The starting design is a helical minibinder of 91 residues, and its target is a TlpA family protein disulfide reductase from Flavobacteriaceae.

Target: MFSSEGFAQDKQLWARSYINKKAPALKLDKWLTEKPDTEGKFIMLDFWATWCGPCKREIPQMNAYSEKFKESLVVIGISAETEEKVKRMTTPKINYYSALDTSKIMNTVYGIQGIPHVVLIDPEGFVRWEGFPTLANHKLTAGVISKIIKDYKTKQ

Starting design: DEEEINRRIDRMAERLERLFGGDRERFDRAFRDFVIYVGRERFGLSDDSRGSLLLFAASDEENLEDLEDFRDFLRNFLSNEAYYRELFARR

The predicted pose of the binder on its target:
């Protein structure tokens, strides 16, 4: 039950924060695509649902990130819905990896209170970006992703 | 009074849950009223409620197959103030 009592600071995150911490292990109930090889790559988790208008409007952009950064990044869409519901959605098309969290284990571990929620994990398993990707003062962009990847590579 | 606004939102959400899967016209009217009220009173939007409603009406309800999905939608909608302020803000 969020209220305006904290008017001095707007809410910026609708999930548990893991920023700069080890991400929880991925435990997904079923892959709708082949399971990706994530060795040595960043992992971007996108928590979404077919009933989530904002989530669906971001799918084309998530497709673009998956293609642009394919050498360094694996994008995984995660829905807590049934396979039947997800497969019924024919548009927009998801061109990245897709899996189901039907047991809601990942939903619970990340404390999801609102979607879309995105988590960017470096090759050592640390979260380097998280949150609502279209929030005006915390937008996920190709530039943000590129800088995070470059900063990681500079550290070796 | 913010507490009274939240109580009314809760009552409207409960009504929507009761109407879900029943009379389509009653549900649609209740849903429109709910979105307009939340947009104005919770999200602070003061004008073109019809435009805001149209942005919502396009697809989300049609993808709701059962009551559990509808409850998840309501939770997500009510939890995403920043998004809906951005979406509905004056341009």
């Amino acid at each position: 039950m969020f209220s305006s009592e904290g008017f001095a600071q707007d809410k910026q995150l609708w999930a548990r924060s893991y920023i700069n911490k080890k991400a929880p292990a991925l435990k997904l109930d079923k892959w709708l695509t082949e399971k990706p090889d994530t060795e040595g790559k960043f992992i971007m988790l996108d928590f979404w649902a077919t009933w989530c208008g904002p989530c669906k409007r971001e799918i084309p952009q998530m497709n673009a990130y998956s293609e642009k950064f394919k050498e360094s990044l694996v994008v995984i869409g995660i829905s807590a819905e049934t396979e039947e519901k997800v497969k019924r959605m024919t548009t927009p098309k998801i061109n990245y990896y897709s899996a189901l969290d039907t047991s809601k284990i990942m939903n619970t571990v990340y404390g999801i209170q609102g979607i879309p929620h995105v988590v960017l994990i470096d090759p050592e398993g640390f979260v380097r970006w998280e949150g609502f990707p279209t929030l005006a003062n915390h937008k996920l962009t190709a530039g943000v992703i590129s800088k995070i990847i470059k900063d990681y590579k500079t550290k070796q | 009074d913010e507490e009274e606004i939240n109580r009314r939102i809760d009552r409207m959400a409960e009504r929507l849950e009761r109407l879900f899967g029943g009379d389509r016209e009653r549900f649609d009217r209740a849903f429109r009223d709910f979105v307009i009220y939340v947009g104005r009173e919770r999200f602070g939007l003061s004008d073109d409620s019809r435009g805001s409603l149209l942005l919502f009406a396009a697809s989300d309800e049609e993808n709701l197959e059962d009551l559990e999905d509808f409850r998840d939608f309501l939770r997500n909608f009510l939890s995403n103030e920043a998004y809906y302020r951005e979406l509905f803000a004056r341009r």

The binder's fourth helix lies across the target's Trp51, its fifth meets Trp14, Pro54 and Phe132, and an acidic loop faces the target's Lys85 and Arg88. All structures and outcomes here come from computation, not from experiment. Each candidate is built on the best design so far and compared with it, and only replacements that improve on it are carried forward.

The binder's Ser79, in helix 4, hydrogen-bonds to the backbone of the target's Gln113 and, through its own backbone, to Trp14. Does binding survive S79A intact?

Result: No, predicted binding weakens. The candidate cannot be placed reliably, perhaps because alanine lacks the hydroxyl that holds the target's backbone.

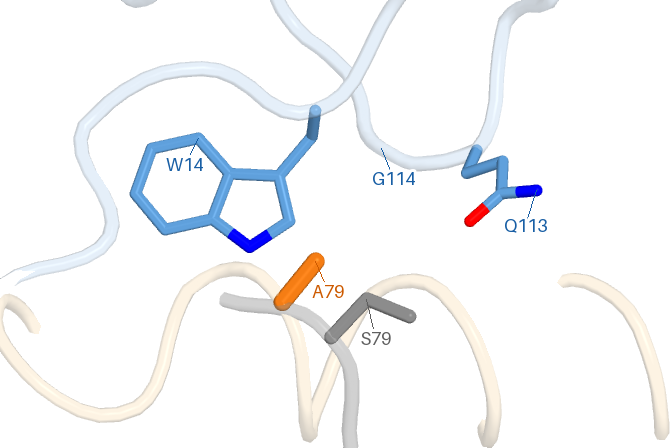
S79A, with the old side chain gray, the new one orange, and the target's Trp14, Gln113 and Gly114 blue. In every panel, a dashed line is a polar contact in that particular model; the text follows the consensus of the predictions, so the two can differ.

In helix 5, the binder's Ala82 rests against the target's Trp14. Does A82Q make it bind better?

Result: No, it is predicted to bind worse. Its position is uncertain, but glutamine may be too large or polar for a spot where a methyl group meets an aromatic ring.

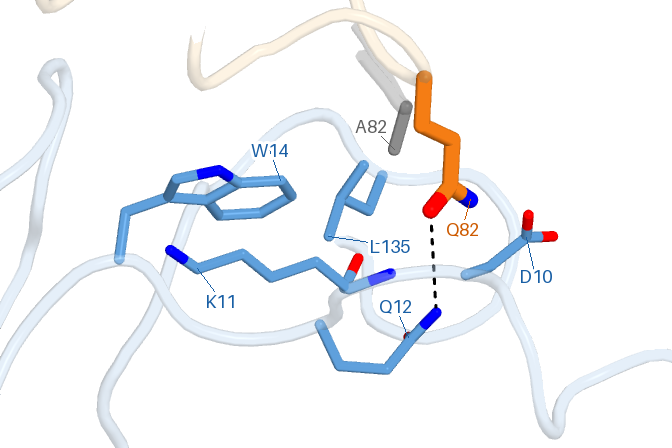
A82Q near the target's Gln12, Trp14 and Leu135.

Glu65, in the binder's acidic loop, forms a salt bridge with the target's Arg88. What's the verdict on E65I?

Result: Unfavourable, with weaker predicted binding and no clear bound arrangement. Isoleucine offers arginine neither a charge nor a side-chain hydrogen bond, which may explain the loss.

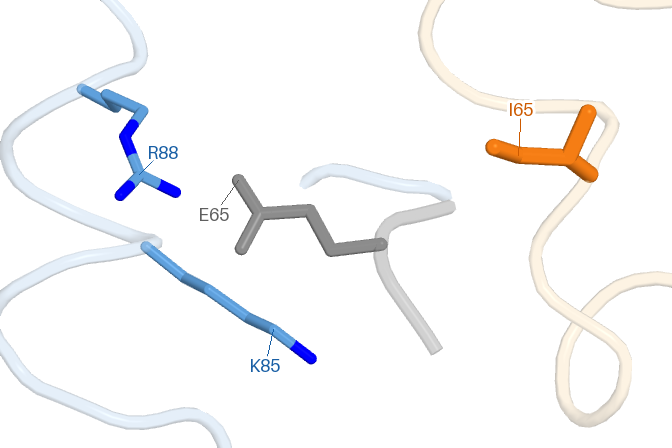
E65I laid onto the earlier pose, with the target's Lys85 and Arg88.

On binder helix 5, Glu81 grazes the target's Phe2 and Trp14, while Glu86 lies against Ala136. Does binding survive E81D with E86D?

Result: No, it is expected to weaken. The new contacts are unresolved. Both charges remain, so shorter reach or aspartate's poorer fit to helices could be responsible, at either position.

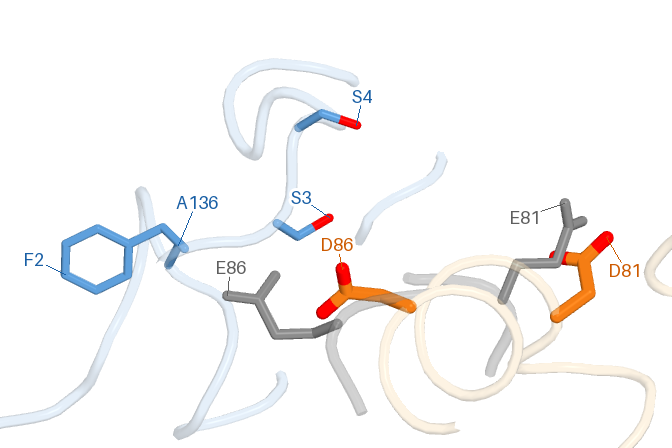
E81D and E86D with the target's Phe2, Ser3, Ser4 and Ala136.

The binder's Phe73, in helix 4, leans on the target's Trp51. Does F73T improve binding?

Result: No, computed binding falls, and no dependable pose emerges. Small, branched threonine probably gives up aromatic packing and may also support the helix less well.

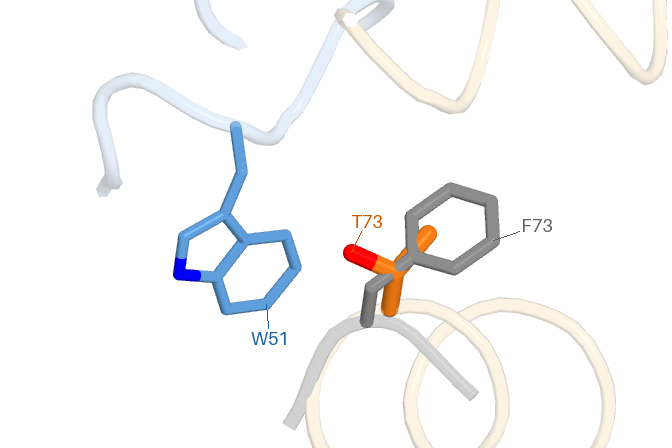
F73T beside the target's Trp51.

In the binder's loop, Leu64 brushes the target's Trp51 and Asp66 forms a salt bridge with Lys85. What's the verdict on L64T with D66M?

Result: Unfavourable: predicted binding drops, and the placement is doubtful. Methionine cannot keep the salt bridge, though its effect cannot be separated from that of losing leucine.

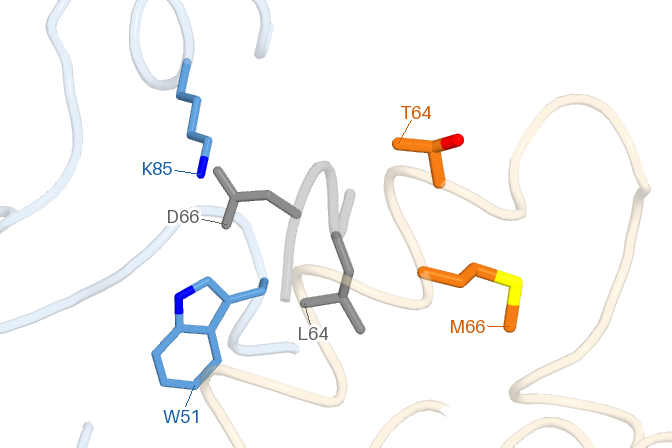
L64T and D66M overlaid on the earlier pose, with the target's Trp51 and Lys85.

Arg75, on binder helix 4, only just reaches the target's Gln113, and Ala82 sits against its Trp14. Does binding come through R75F and A82M intact?

Result: No, it weakens in the prediction, leaving no trustworthy contacts to inspect. Crowding at position 82 would fit A82Q too, but the new phenylalanine may contribute.

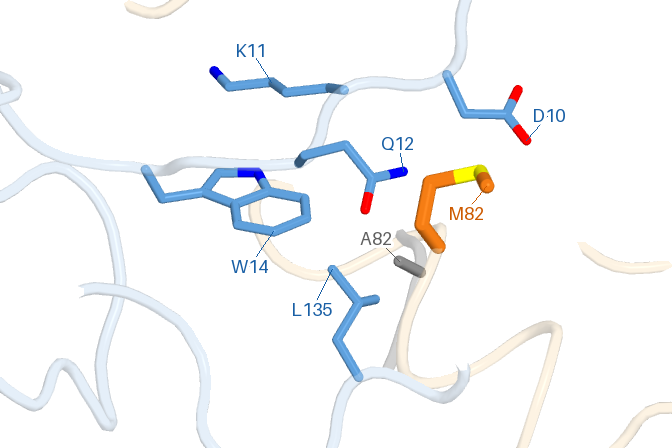
A82M laid onto the earlier pose, near the target's Gln12, Trp14 and Leu135.

The binder's Asp69, in helix 4, touches the target's Trp51 and pairs with Lys85, yet lies near a like charge, the target's Glu81. Does D69N help?

Result: No, modelled binding is worse, without a settled pose. The salt bridge is plausibly worth more than any relief from repulsion.

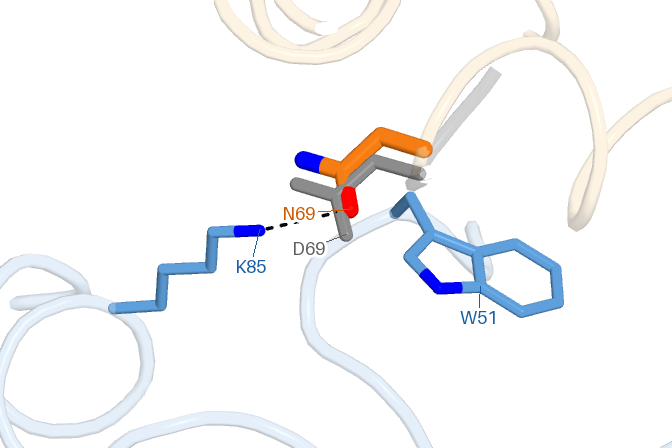
D69N with the target's Trp51 and Lys85.

The binder's own Glu81 makes only glancing contact with the target's Phe2 and Trp14. What's the verdict on reversing its charge with E81R?

Result: Unfavourable, with weaker binding expected. The candidate's placement is unclear, and such faint original contacts do not explain the loss.

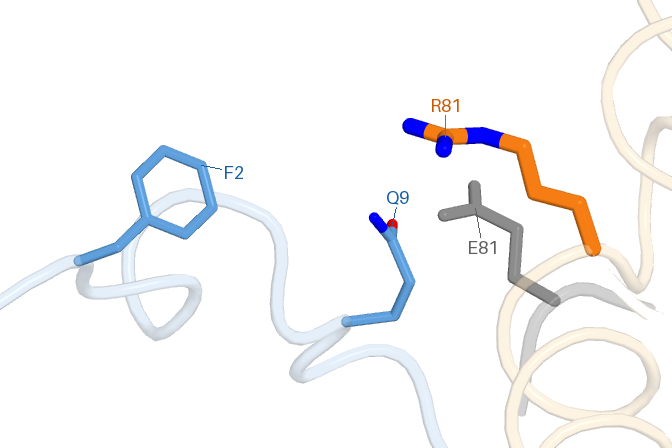
E81R near the target's Phe2 and Gln9.

The binder's loop residue Asp66 pairs with the target's Lys85. Does binding survive D66E, which keeps the charge and adds a methylene group?

Result: No, predicted binding declines. No reliable structure shows why, but the loop may depend on aspartate's geometry as well as its charge.

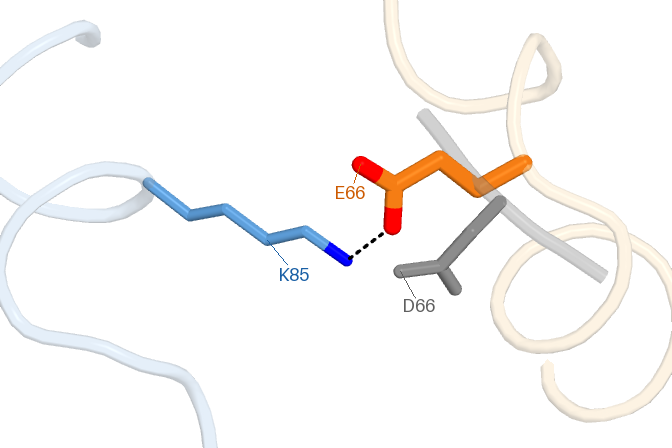
D66E beside the target's Lys85.

Asn63, on binder helix 3, contacts the target's Thr50 and Trp51 and hydrogen-bonds to the Thr50 backbone; Asp69 meets Trp51 and bridges to Lys85. Do N63Y and D69A make a better binder?

Result: No, computed binding is worse and the pose is indefinite. Losing the charge at 69 may hurt, as with D69N, while tyrosine's share is unknown.

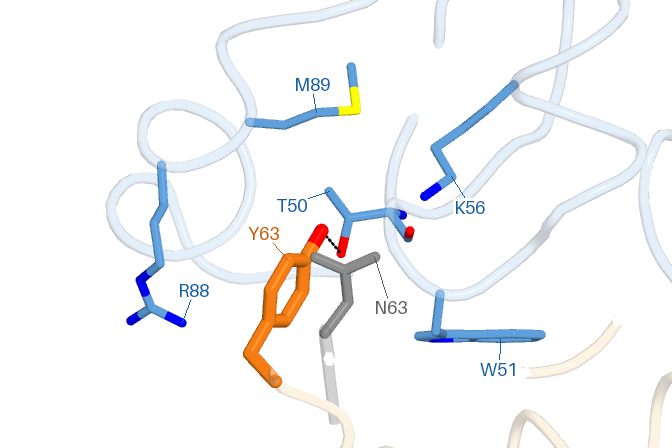
N63Y among the target's Thr50, Trp51, Lys56, Arg88 and Met89.

The binder's Arg42, in helix 2, skims the target's Phe2, and its Glu86 rests on the target's Ala136. What's the verdict on R42L with E86Y?

Result: Unfavourable: binding is predicted to weaken, with no convincing fit to the target. Both replacements exchange a charge for a more hydrophobic group, and either could be the cause.

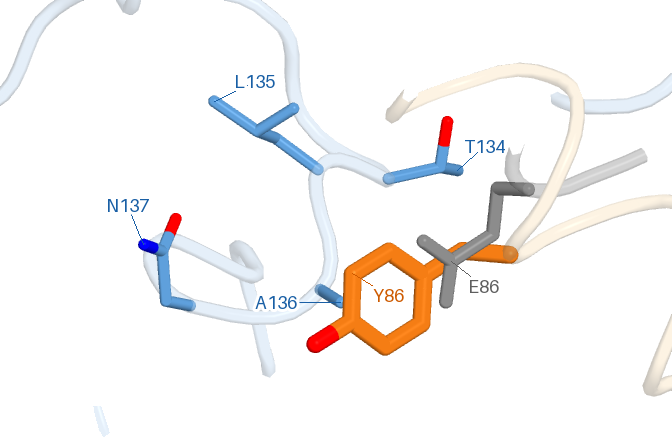
E86Y overlaid on the earlier pose, with the target's Thr134, Leu135, Ala136 and Asn137.

The binder's Glu81 lies at the fringe of the target's Phe2 and Trp14. Does binding survive a small, neutral replacement, E81S?

Result: No, modelled binding weakens, and the new contacts cannot be assigned. Since arginine also loses ground here, glutamate may supply useful charge or helix stability, though its contacts do not establish this.

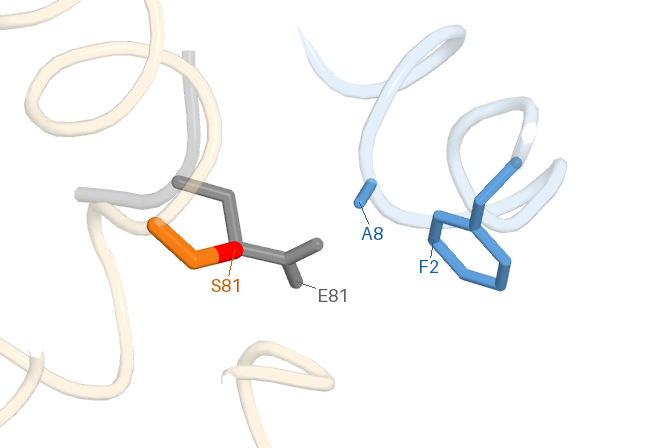
E81S near the target's Phe2 and Ala8.

The binder's Glu65 forms its salt bridge with the target's Arg88, and Asp72, in helix 4, lies against the target's Trp51. Does turning both acids into amides, E65Q with D72N, improve binding?

Result: Yes, predicted binding rises greatly, and this becomes the best design so far. Gln65 lies along Arg88 and hydrogen-bonds to it, while Asn72 stays against Trp51. The pose shifts: the binder's Glu2 now touches the target's Phe7 and hydrogen-bonds to its backbone, and the binder's Asp60 gains a salt bridge with Arg57. The binder's Asn63 loses its hold on Thr50, and its Glu68 the salt bridge with Lys104.

Unlike isoleucine, glutamine remains a polar partner for arginine, and a neutral amide may be easier than an acid to shield from water beside tryptophan. Neither replacement can be credited alone.

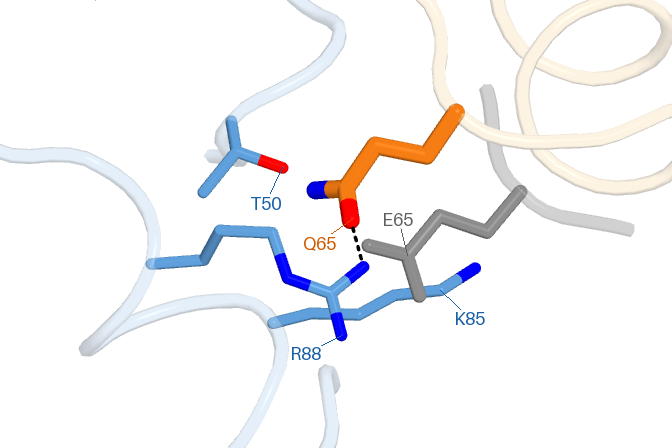
E65Q with the target's Thr50, Lys85 and Arg88.

Asn80, in the loop between binder helices 4 and 5, hydrogen-bonds to the backbone of the target's Ile115 and touches Phe132. What's the verdict on adding N80T?

Result: Favourable: predicted binding improves by a large margin, and the replacement is kept. Thr80 gives up that hydrogen bond but nestles against the target's Trp14, Gly114 and Phe132. The binder's Ser79 also recovers the bond to the Gln113 backbone seen at the start. Threonine's methyl-bearing branch probably suits this aromatic hollow better than an amide does.

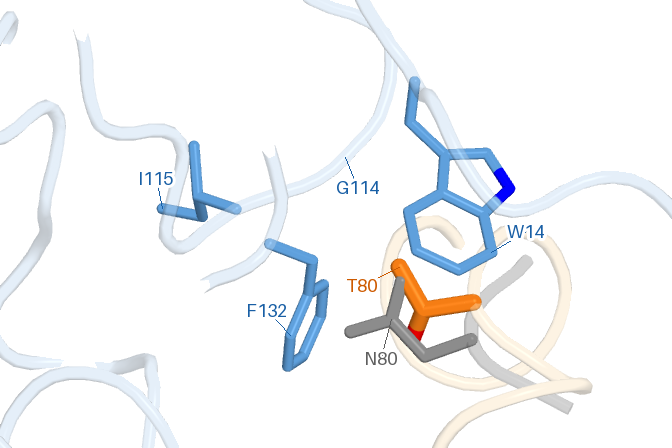
N80T among the target's Trp14, Gly114, Ile115 and Phe132.

The best design overall carries E65Q, D72N and N80T. It is predicted to bind far better than the start, and its interface is modelled with confidence.

Final design: DEEEINRRIDRMAERLERLFGGDRERFDRAFRDFVIYVGRERFGLSDDSRGSLLLFAASDEENLQDLEDFRNFLRNFLSTEAYYRELFARR

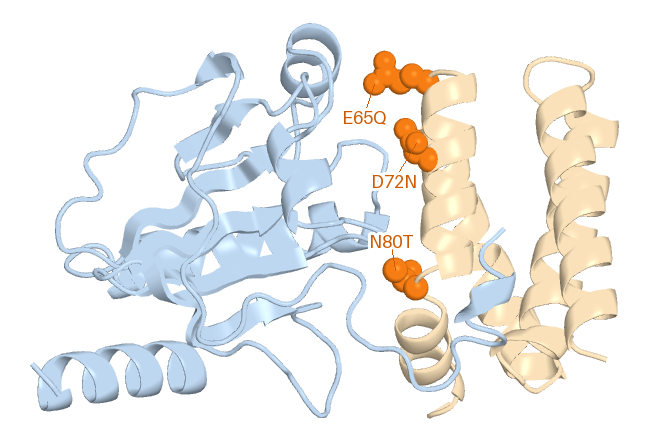
The final complex, with the target pale blue, the binder pale orange, and the side chains changed from the start as orange spheres.

So what does this target want from a binder? Around its Trp14 and Phe132, the predictions favour compact side chains: serine at 79, threonine at 80 and alanine at 82, with the binder's Tyr83 covering Pro54 and Phe132. The target's Trp51 is enclosed by the binder's Leu64, Asp69, Asn72 and Asn76, and amides at 65 and 72 are favoured as a pair. Acids belong opposite the target's Lys85, particularly aspartates at 66 and 69, and at position 60 opposite its Arg57.

Judging from candidates made on the starting design, the predictions argue against isoleucine facing Arg88, a longer acid at 66, a neutral residue at 69 and added bulk at 82. They also favour keeping the binder's Phe73 and Glu81, the latter meeting the target's Ala8 and Gln9 in the final complex.